The target is an HD domain-containing protein from the archaeal family Methanomicrobiaceae. The site considered here lies toward its C-terminal end and comprises two helical segments and the loop between them.

The target sequence is: MREQDCIDLLRRAGCSEGVIAHCRAVRDLALTYATDPLVDRDLVEAGALLHDIGRGVTHDIHHAEVGAEMCRSFGLDEAIVAIVERHIGAGLTADECSLLNLTPRDCMPRRLEEKIVAHADNLVKGTRVITMEGRMLHAVALPRRQRKRICRLGQEMELFR

The starting design, an 89-residue minibinder, is: NNLSPRMKALFMRLAAKLLQHVDQMPDPAHVGLLVKAAMHMLDVIEDNAERVKLTPEEHEELVDDLAAMVRGGATLDELRAEAERVLLQ

Predicted structure:
């Protein structure tokens, strides 16, 4: 997908210009991690641009599963849907989803492209790139397993920069 | 798994205190050490909630002390040991 096609979908979904600007910043950072020759850079770009599409409907944690459903309804590749579905923090287990009143489904990133987008999203606050240390300070109130998972994802992603 | 409301409130106070120190630390290595020590501190508090007897203010004082130790050249092991000593007394 070309960038303009992704932006058009975000607007059709009701996303604000602030959300679109955020998604562009996440895409820019995500591509700096897309260094392995086997990484699908077009998938990383589209997934990063579209990851918050559910914010056209809701701003709470449901935006990931709503966004995944929107991407399916638009007929997008399942690889893009997986990125959108799995981008919250460093992923959520089915039990964690249940506790958060989401569909109790495993939403852990698996492919490198999924990990890249989730990690880049962790390091972008609004449109500003923050440090990993800053991210961990903002994660203080999360359950310990989720905080550690975010830290481990960041350590893994440093191998690709 | 989920933090109680009391624990969430404590952790938000500690995050605010940590950010104050981080904003005043020009050396990225010092920031990294303080954040790692703070994560350990939070793990100890979570694992030992019934045993830890510090007031919220005393937890904030521990963050101040850890920041001072970082500035004074403490190792991560020394920072972790001090957090455990204070929290588990």

On the target, the helices contribute Glu133, Met136, Leu137, Arg144, Arg147 and Lys148, while the loop contributes Val140, Ala141, Leu142 and Pro143. The site thus has a nonpolar middle, with an acidic residue at one end and a basic cluster at the other. All structures and outcomes described here are computed predictions, and none has been measured. Each mutant carries one or more swaps in the binder and is compared with the reference, the best design up to that point, which is initially the starting design.

## Mutant 1: N1S and L42H

N1S changes the binder's first residue, in a loop, and L42H replaces a leucine in helix 2 with a polar ring. The starting design cannot be placed reliably on the target, so neither old residue has assignable contacts. The mutant ranks lower than the reference. Its own placement is also uncertain, and the effects of the two swaps cannot be separated.

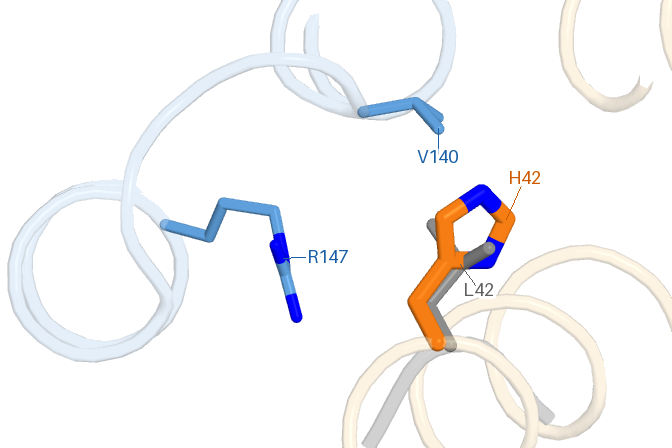
L42H is shown near target Val140 and Arg147, with the old side chain in gray, the new one in orange and target residues in blue. These views use one predicted model apiece and draw its polar contacts as dashes; some don't hold up in repeat predictions, and the text doesn't count them.

## Mutant 2: L42M

L42M exchanges the branched Leu42, whose partners are undefined, for a more flexible side chain that is still nonpolar. This mutant also ranks lower. No dependable binding mode emerges, although the result suggests that hydrophobicity alone is not enough here and that leucine's shape may matter.

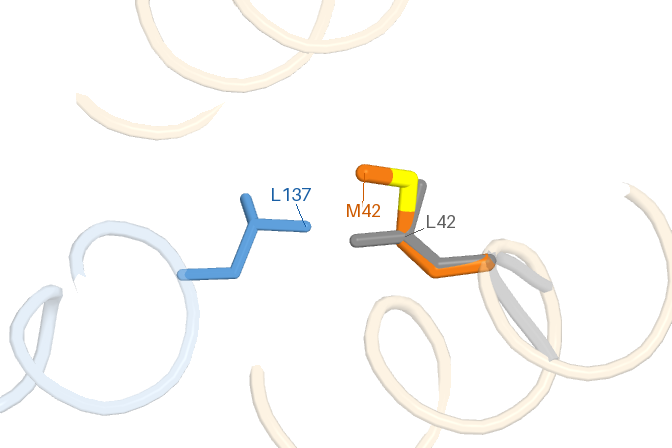
L42M is shown with target Leu137, with the old binder laid onto the new pose.

## Mutant 3: E46N and D47G

E46N and D47G remove neighboring acidic side chains from helix 2, neither with established contacts. Together they rank lower than the reference, and the complex remains unresolved. The loss of negative charge may contribute, as may glycine's tendency to destabilize helices, but neither swap can be singled out.

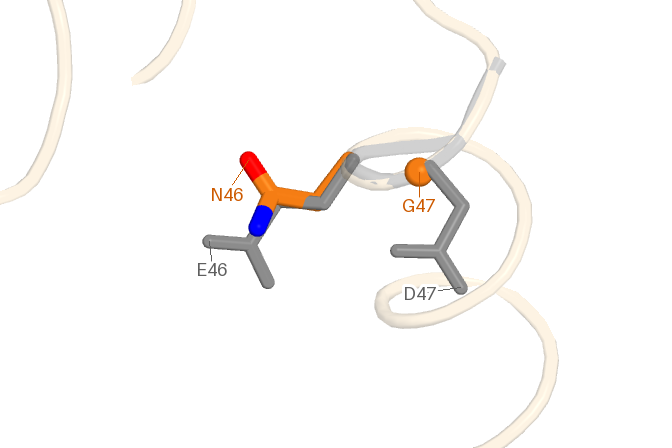
E46N and D47G are shown with the old binder laid onto the new pose and no target residue near enough to draw.

## Mutant 4: L3G and L42D

L3G removes a side chain from the binder's N-terminal loop, and L42D puts an acid into helix 2. What either leucine touches in the reference is unknown. The pair ranks lower. Both swaps give up nonpolar surface, but without a trustworthy pose the decline cannot be traced to a particular contact.

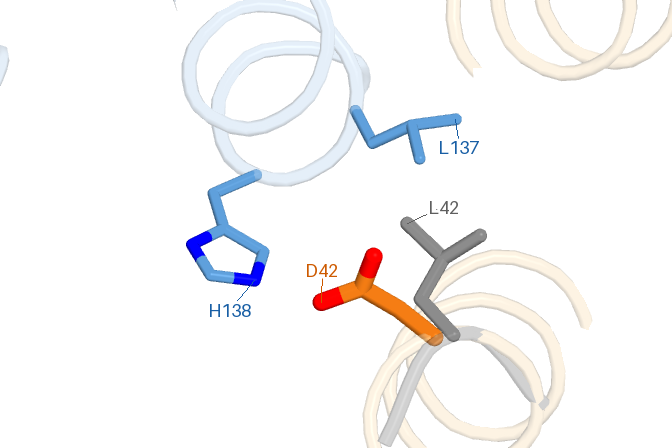
L42D appears with target Leu137 and His138, with the old binder superimposed on the new pose.

## Mutant 5: D47Y

D47Y replaces Asp47 of helix 2, which has no defined partner, with a large, neutral aromatic residue. The result ranks lower and still lacks a reliable placement. Tyrosine and the earlier glycine differ greatly in size but both remove a carboxylate, which hints that the charge is useful.

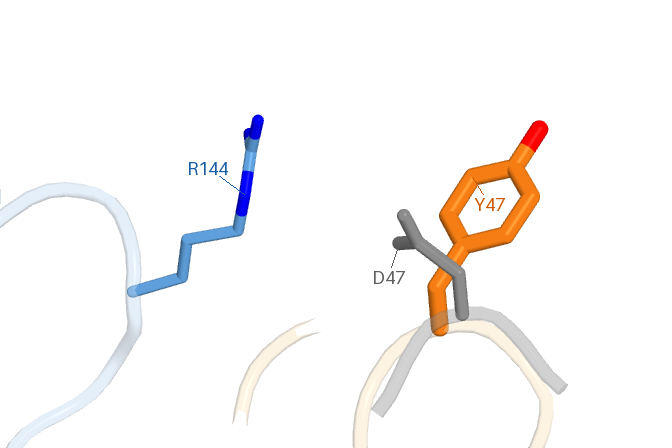
D47Y is shown beside target Arg144.

## Mutant 6: D43L

D43L turns another helix 2 acid without assignable contacts into a hydrophobic residue. Again the mutant ranks lower, and its position on the target is uncertain. Since leucine generally suits a helix better than aspartate does, lost charge is a likelier cause than a weakened helix.

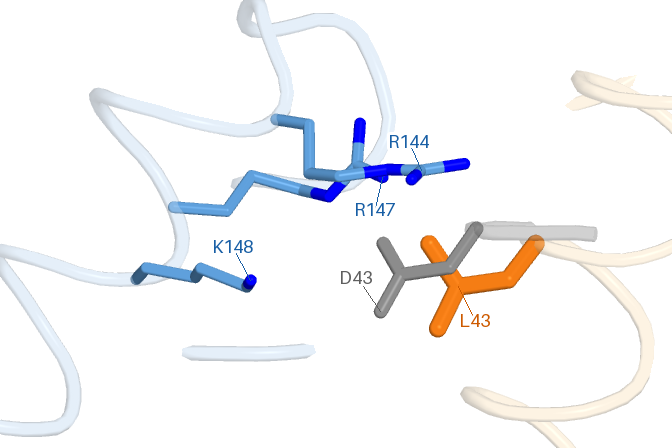
D43L is shown with target Arg144, Arg147 and Lys148.

## Mutant 7: L42D

L42D is now made alone, with Leu3 intact and the partners of Leu42 still undefined. It ranks lower than the reference. There is no credible interface to inspect, but the swap is evidently unfavorable without L3G. Taken with the histidine and methionine mutants, it suggests a preference for a branched, nonpolar side chain at this position.

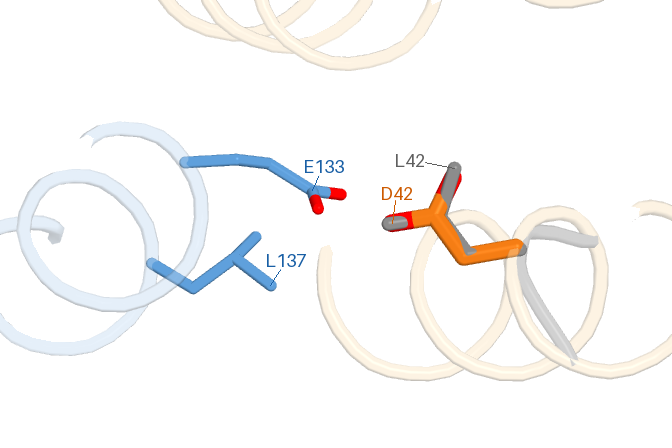
L42D appears with target Glu133 and Leu137, with the old binder laid onto the new pose.

## Mutant 8: L18V and G32R

L18V shortens a nonpolar side chain in helix 1, while G32R replaces a glycine in helix 2 with a long, basic residue. Neither old residue has contacts that can be trusted. This mutant ranks far higher and becomes the reference, so both swaps are carried forward.

The binder now adopts a well-defined predicted pose, in which Val18 rests against target Leu137 and Arg32 against target Glu133. Valine may fit the nonpolar surface better. Arginine may steady helix 2 and complement the nearby negative charge, although its modelled contact is packing rather than a salt bridge. Because the swaps arrive together, the gain belongs to the pair.

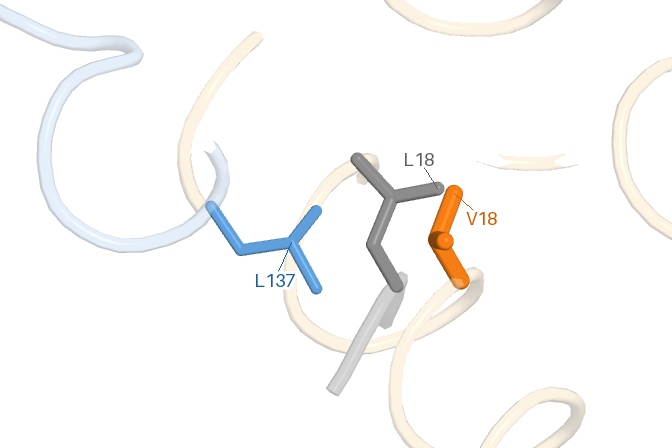
L18V is shown beside target Leu137.

## Mutant 9: A38L

A38L enlarges a helix 2 alanine that makes no consistent contact with the target. The mutant ranks higher, and Leu38 is retained in the new reference. The leucine just reaches target Leu137 and Val140. It may fill space at the edge of this nonpolar patch, though contacts so light leave open the possibility that it mainly improves packing within the binder.

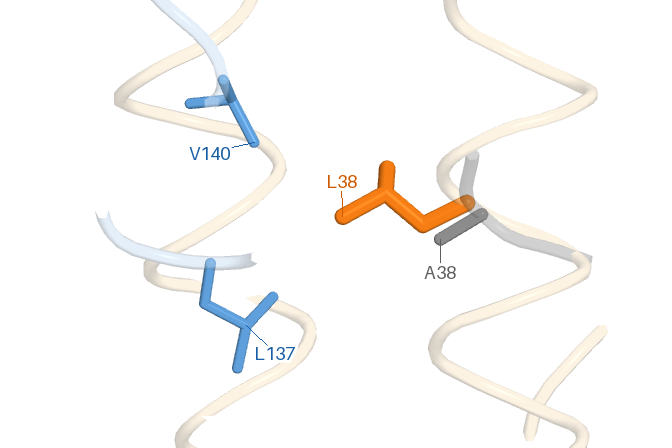
A38L is shown with target Leu137 and Val140.

## Mutant 10: A15W and E46W

A15W and E46W introduce a tryptophan into each of helices 1 and 2. In the reference, Ala15 sits against target Val140, while Glu46 lies along target Arg144 and forms a salt bridge with target Arg147. The double mutant ranks far lower, and the binder loses its defined placement. A bulky ring at position 15 could obstruct close approach, and one at position 46 cannot keep the salt bridge. Either or both may be responsible.

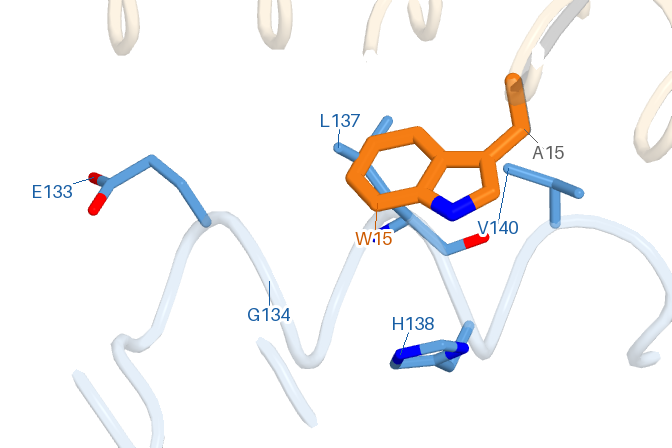
A15W is shown among target Glu133, Gly134, Leu137, His138 and Val140, with the mutant laid onto the earlier design's pose.

## Mutant 11: V35E

V35E places a charge in helix 2 where Val35 contacts target Glu133 and Leu137. With this swap the design ranks far lower and no longer docks convincingly. A glutamate here would probably be partly buried against the target's leucine while facing another acid, combining the cost of shedding water with charge repulsion.

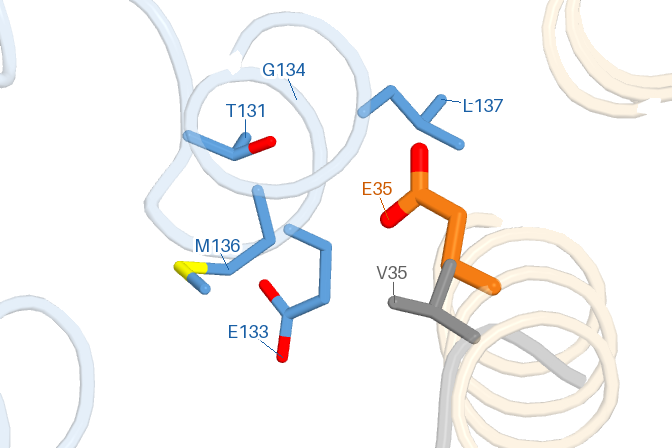
V35E is shown with target Thr131, Glu133, Gly134, Met136 and Leu137.

## Mutant 12: A15L

A15L enlarges the helix 1 alanine that meets target Val140, this time leaving Glu46 unchanged. The mutant ranks far lower, and its pose is unreliable. Leucine is both nonpolar and helix-friendly, so size is the likely problem. The two surfaces appear to leave room for little more than a methyl group, which would also fit the earlier tryptophan result.

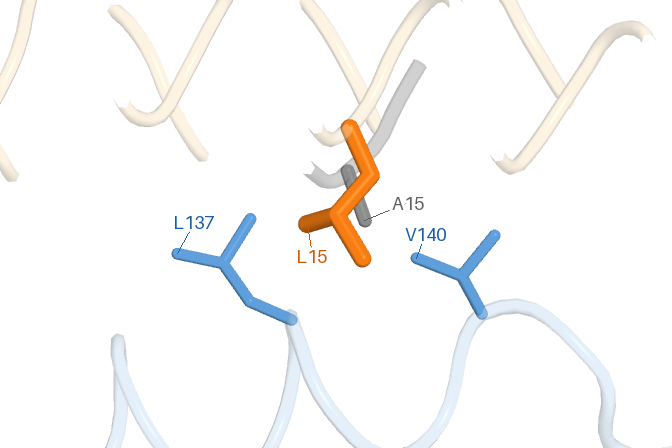
A15L is shown with target Leu137 and Val140.

## Mutant 13: F11L and V31I

F11L removes the aromatic ring that helix 1 presses against target Val140, and V31I lengthens the helix 2 valine that contacts target Glu133. The combination ranks far lower than the reference. Ile31 still meets Glu133, but Leu11 only grazes target Val140 and Arg147, and binder Lys8 loses its contact with target Ala141. These changes suggest that helix 1 sits less closely on the target loop, although a cost from V31I cannot be excluded.

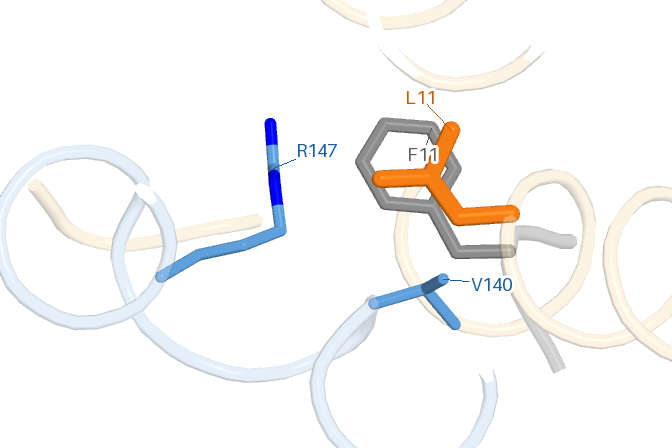
F11L is shown with target Val140 and Arg147.

## Mutant 14: V31L

V31L alone alters the valine next to target Glu133, adding a carbon and moving the branch away from the backbone. It ranks far lower, and the prediction no longer settles on a clear binding mode. Position 31 probably occupies a tight space. Isoleucine, which shares valine's branching, keeps the contact in the preceding mutant, so shape may count as well as volume.

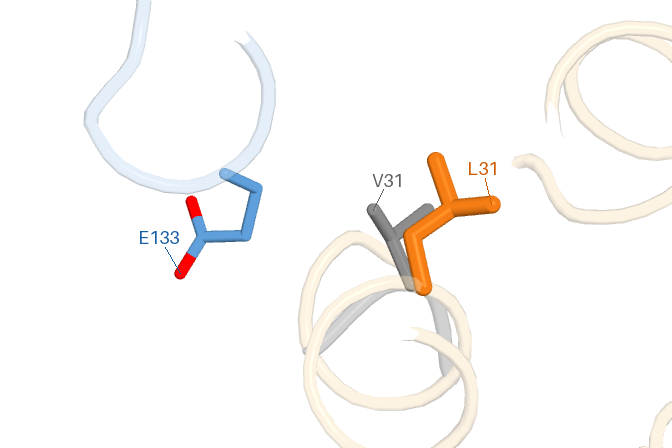
V31L appears beside target Glu133, with the mutant laid onto the earlier design's pose.

## Mutant 15: N1Q and N2P

N1Q and N2P alter the tip of the N-terminal loop, where Asn1 brushes target Leu99 and Pro143 and Asn2 brushes Pro143 alone. The mutant ranks about level with the reference, which is kept. Gln1 lightly contacts target Pro143, Arg144 and Arg145, and Pro2 stays just within reach of Pro143. The contacts are marginal before and after, suggesting that this tip contributes little.

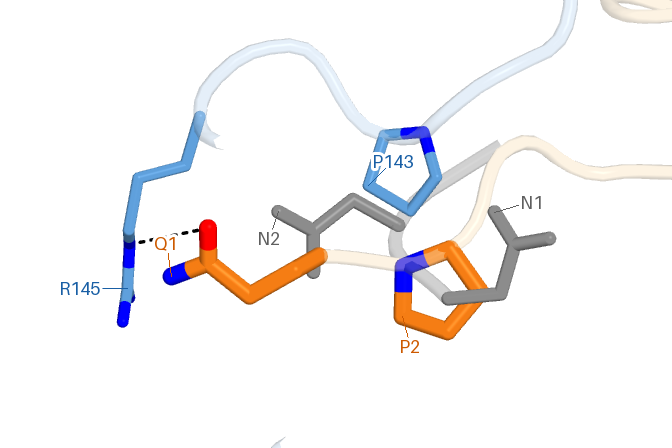
N1Q and N2P are shown with target Pro143 and Arg145, with the old binder laid onto the new pose.

## Mutant 16: M12E

M12E substitutes an acid for the helix 1 methionine that rests on target Ala141. This mutant ranks higher and takes over as the reference. Glu12 lies against the same alanine, so the contacts do not explain the gain. Its methylene groups may preserve the packing while its carboxylate suits the solvent or the target's basic cluster at a distance, but it forms no modelled salt bridge to the target.

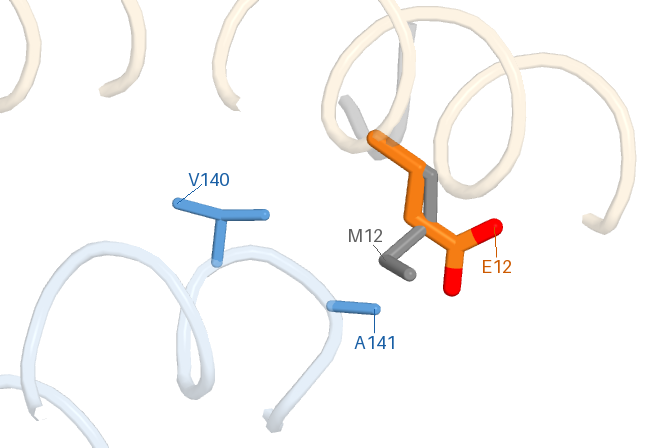
M12E is shown with target Val140 and Ala141.

## Mutant 17: F11T

F11T replaces the phenylalanine lying on target Val140 with a small, polar, branched residue. The design ranks far lower. Thr11 still contacts Val140, but binder Glu12 parts from target Ala141 and binder Ala15 from target Leu137. As in the mutant containing F11L, contacts are lost elsewhere along helix 1, which suggests that the ring helps to seat that helix.

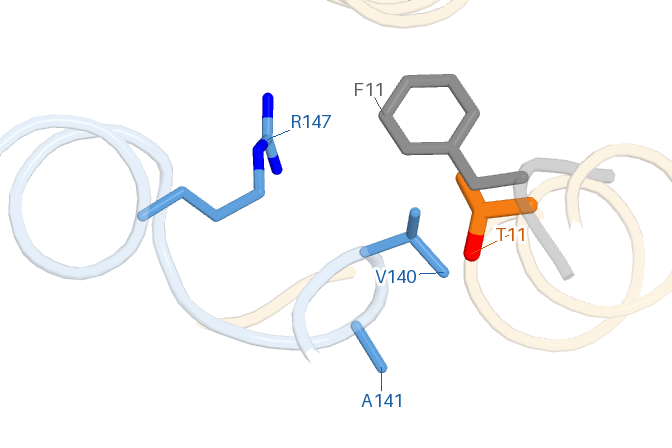
F11T is shown with target Val140, Ala141 and Arg147.

## Mutant 18: F11Q

F11Q exchanges the same ring on target Val140 for a flexible amide with more reach than threonine. It too ranks far lower. Gln11 keeps the contact with Val140, so simply touching that residue is not sufficient. Across leucine, threonine and glutamine, the shared loss is a broad, rigid aromatic face, which is probably what this position needs.

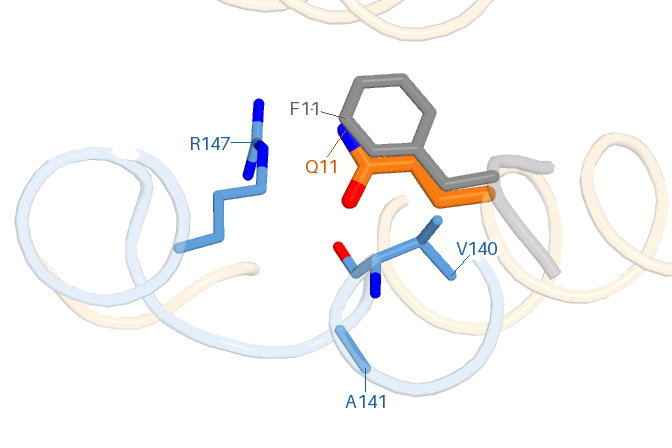
F11Q is shown with target Val140, Ala141 and Arg147.

## The resulting design and its interface

The best design overall is mutant 16, which carries L18V, G32R, A38L and M12E. It ranks far higher than the starting design and has a confidently predicted interface.

Its sequence is: NNLSPRMKALFERLAAKVLQHVDQMPDPAHVRLLVKALMHMLDVIEDNAERVKLTPEEHEELVDDLAAMVRGGATLDELRAEAERVLLQ

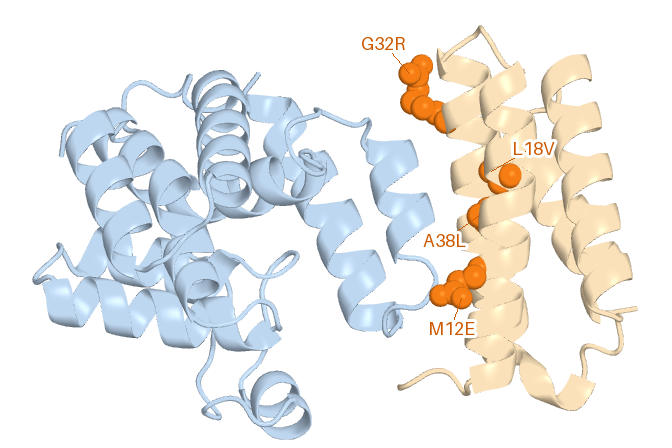
The whole final complex is shown with the target in pale blue, the binder in pale orange and the side chains that differ from the start as orange spheres.

The predictions favor a closely fitted nonpolar face over the middle of the site. From binder helix 1, Phe11 covers target Val140, Ala15 meets Leu137 and Val140, and Val18 meets Leu137. From helix 2, Val35 contacts target Glu133 and Leu137, Met39 contacts Met136, and Leu42 contacts Val140. The preferred side chains are aromatic at position 11, very small at 15, compact and nonpolar at 31 and 35, and leucine at 38 and 42. Met39 is never varied, so its importance is inferred from the model alone.

At the ends of the site, the predictions favor complementary charge. Binder Arg32 joins Val31 against target Glu133, although its benefit is seen only together with Val18. At the basic end, binder Asp43 forms salt bridges with target Arg144, Arg147 and Lys148, binder Glu46 with Arg147, and binder Asp47 with Arg144, which may explain why the mutants lacking these acids rank lower. Binder Leu3, Lys8 and Glu12 gather around target Ala141, with glutamate preferred to methionine at position 12, while the first two residues appear tolerant of change.

For predicted binding, the changes to avoid are added bulk at binder positions 15 and 31, loss of the ring at 11, an acid at 35 or 42, and removal of the acids that face the target's basic cluster.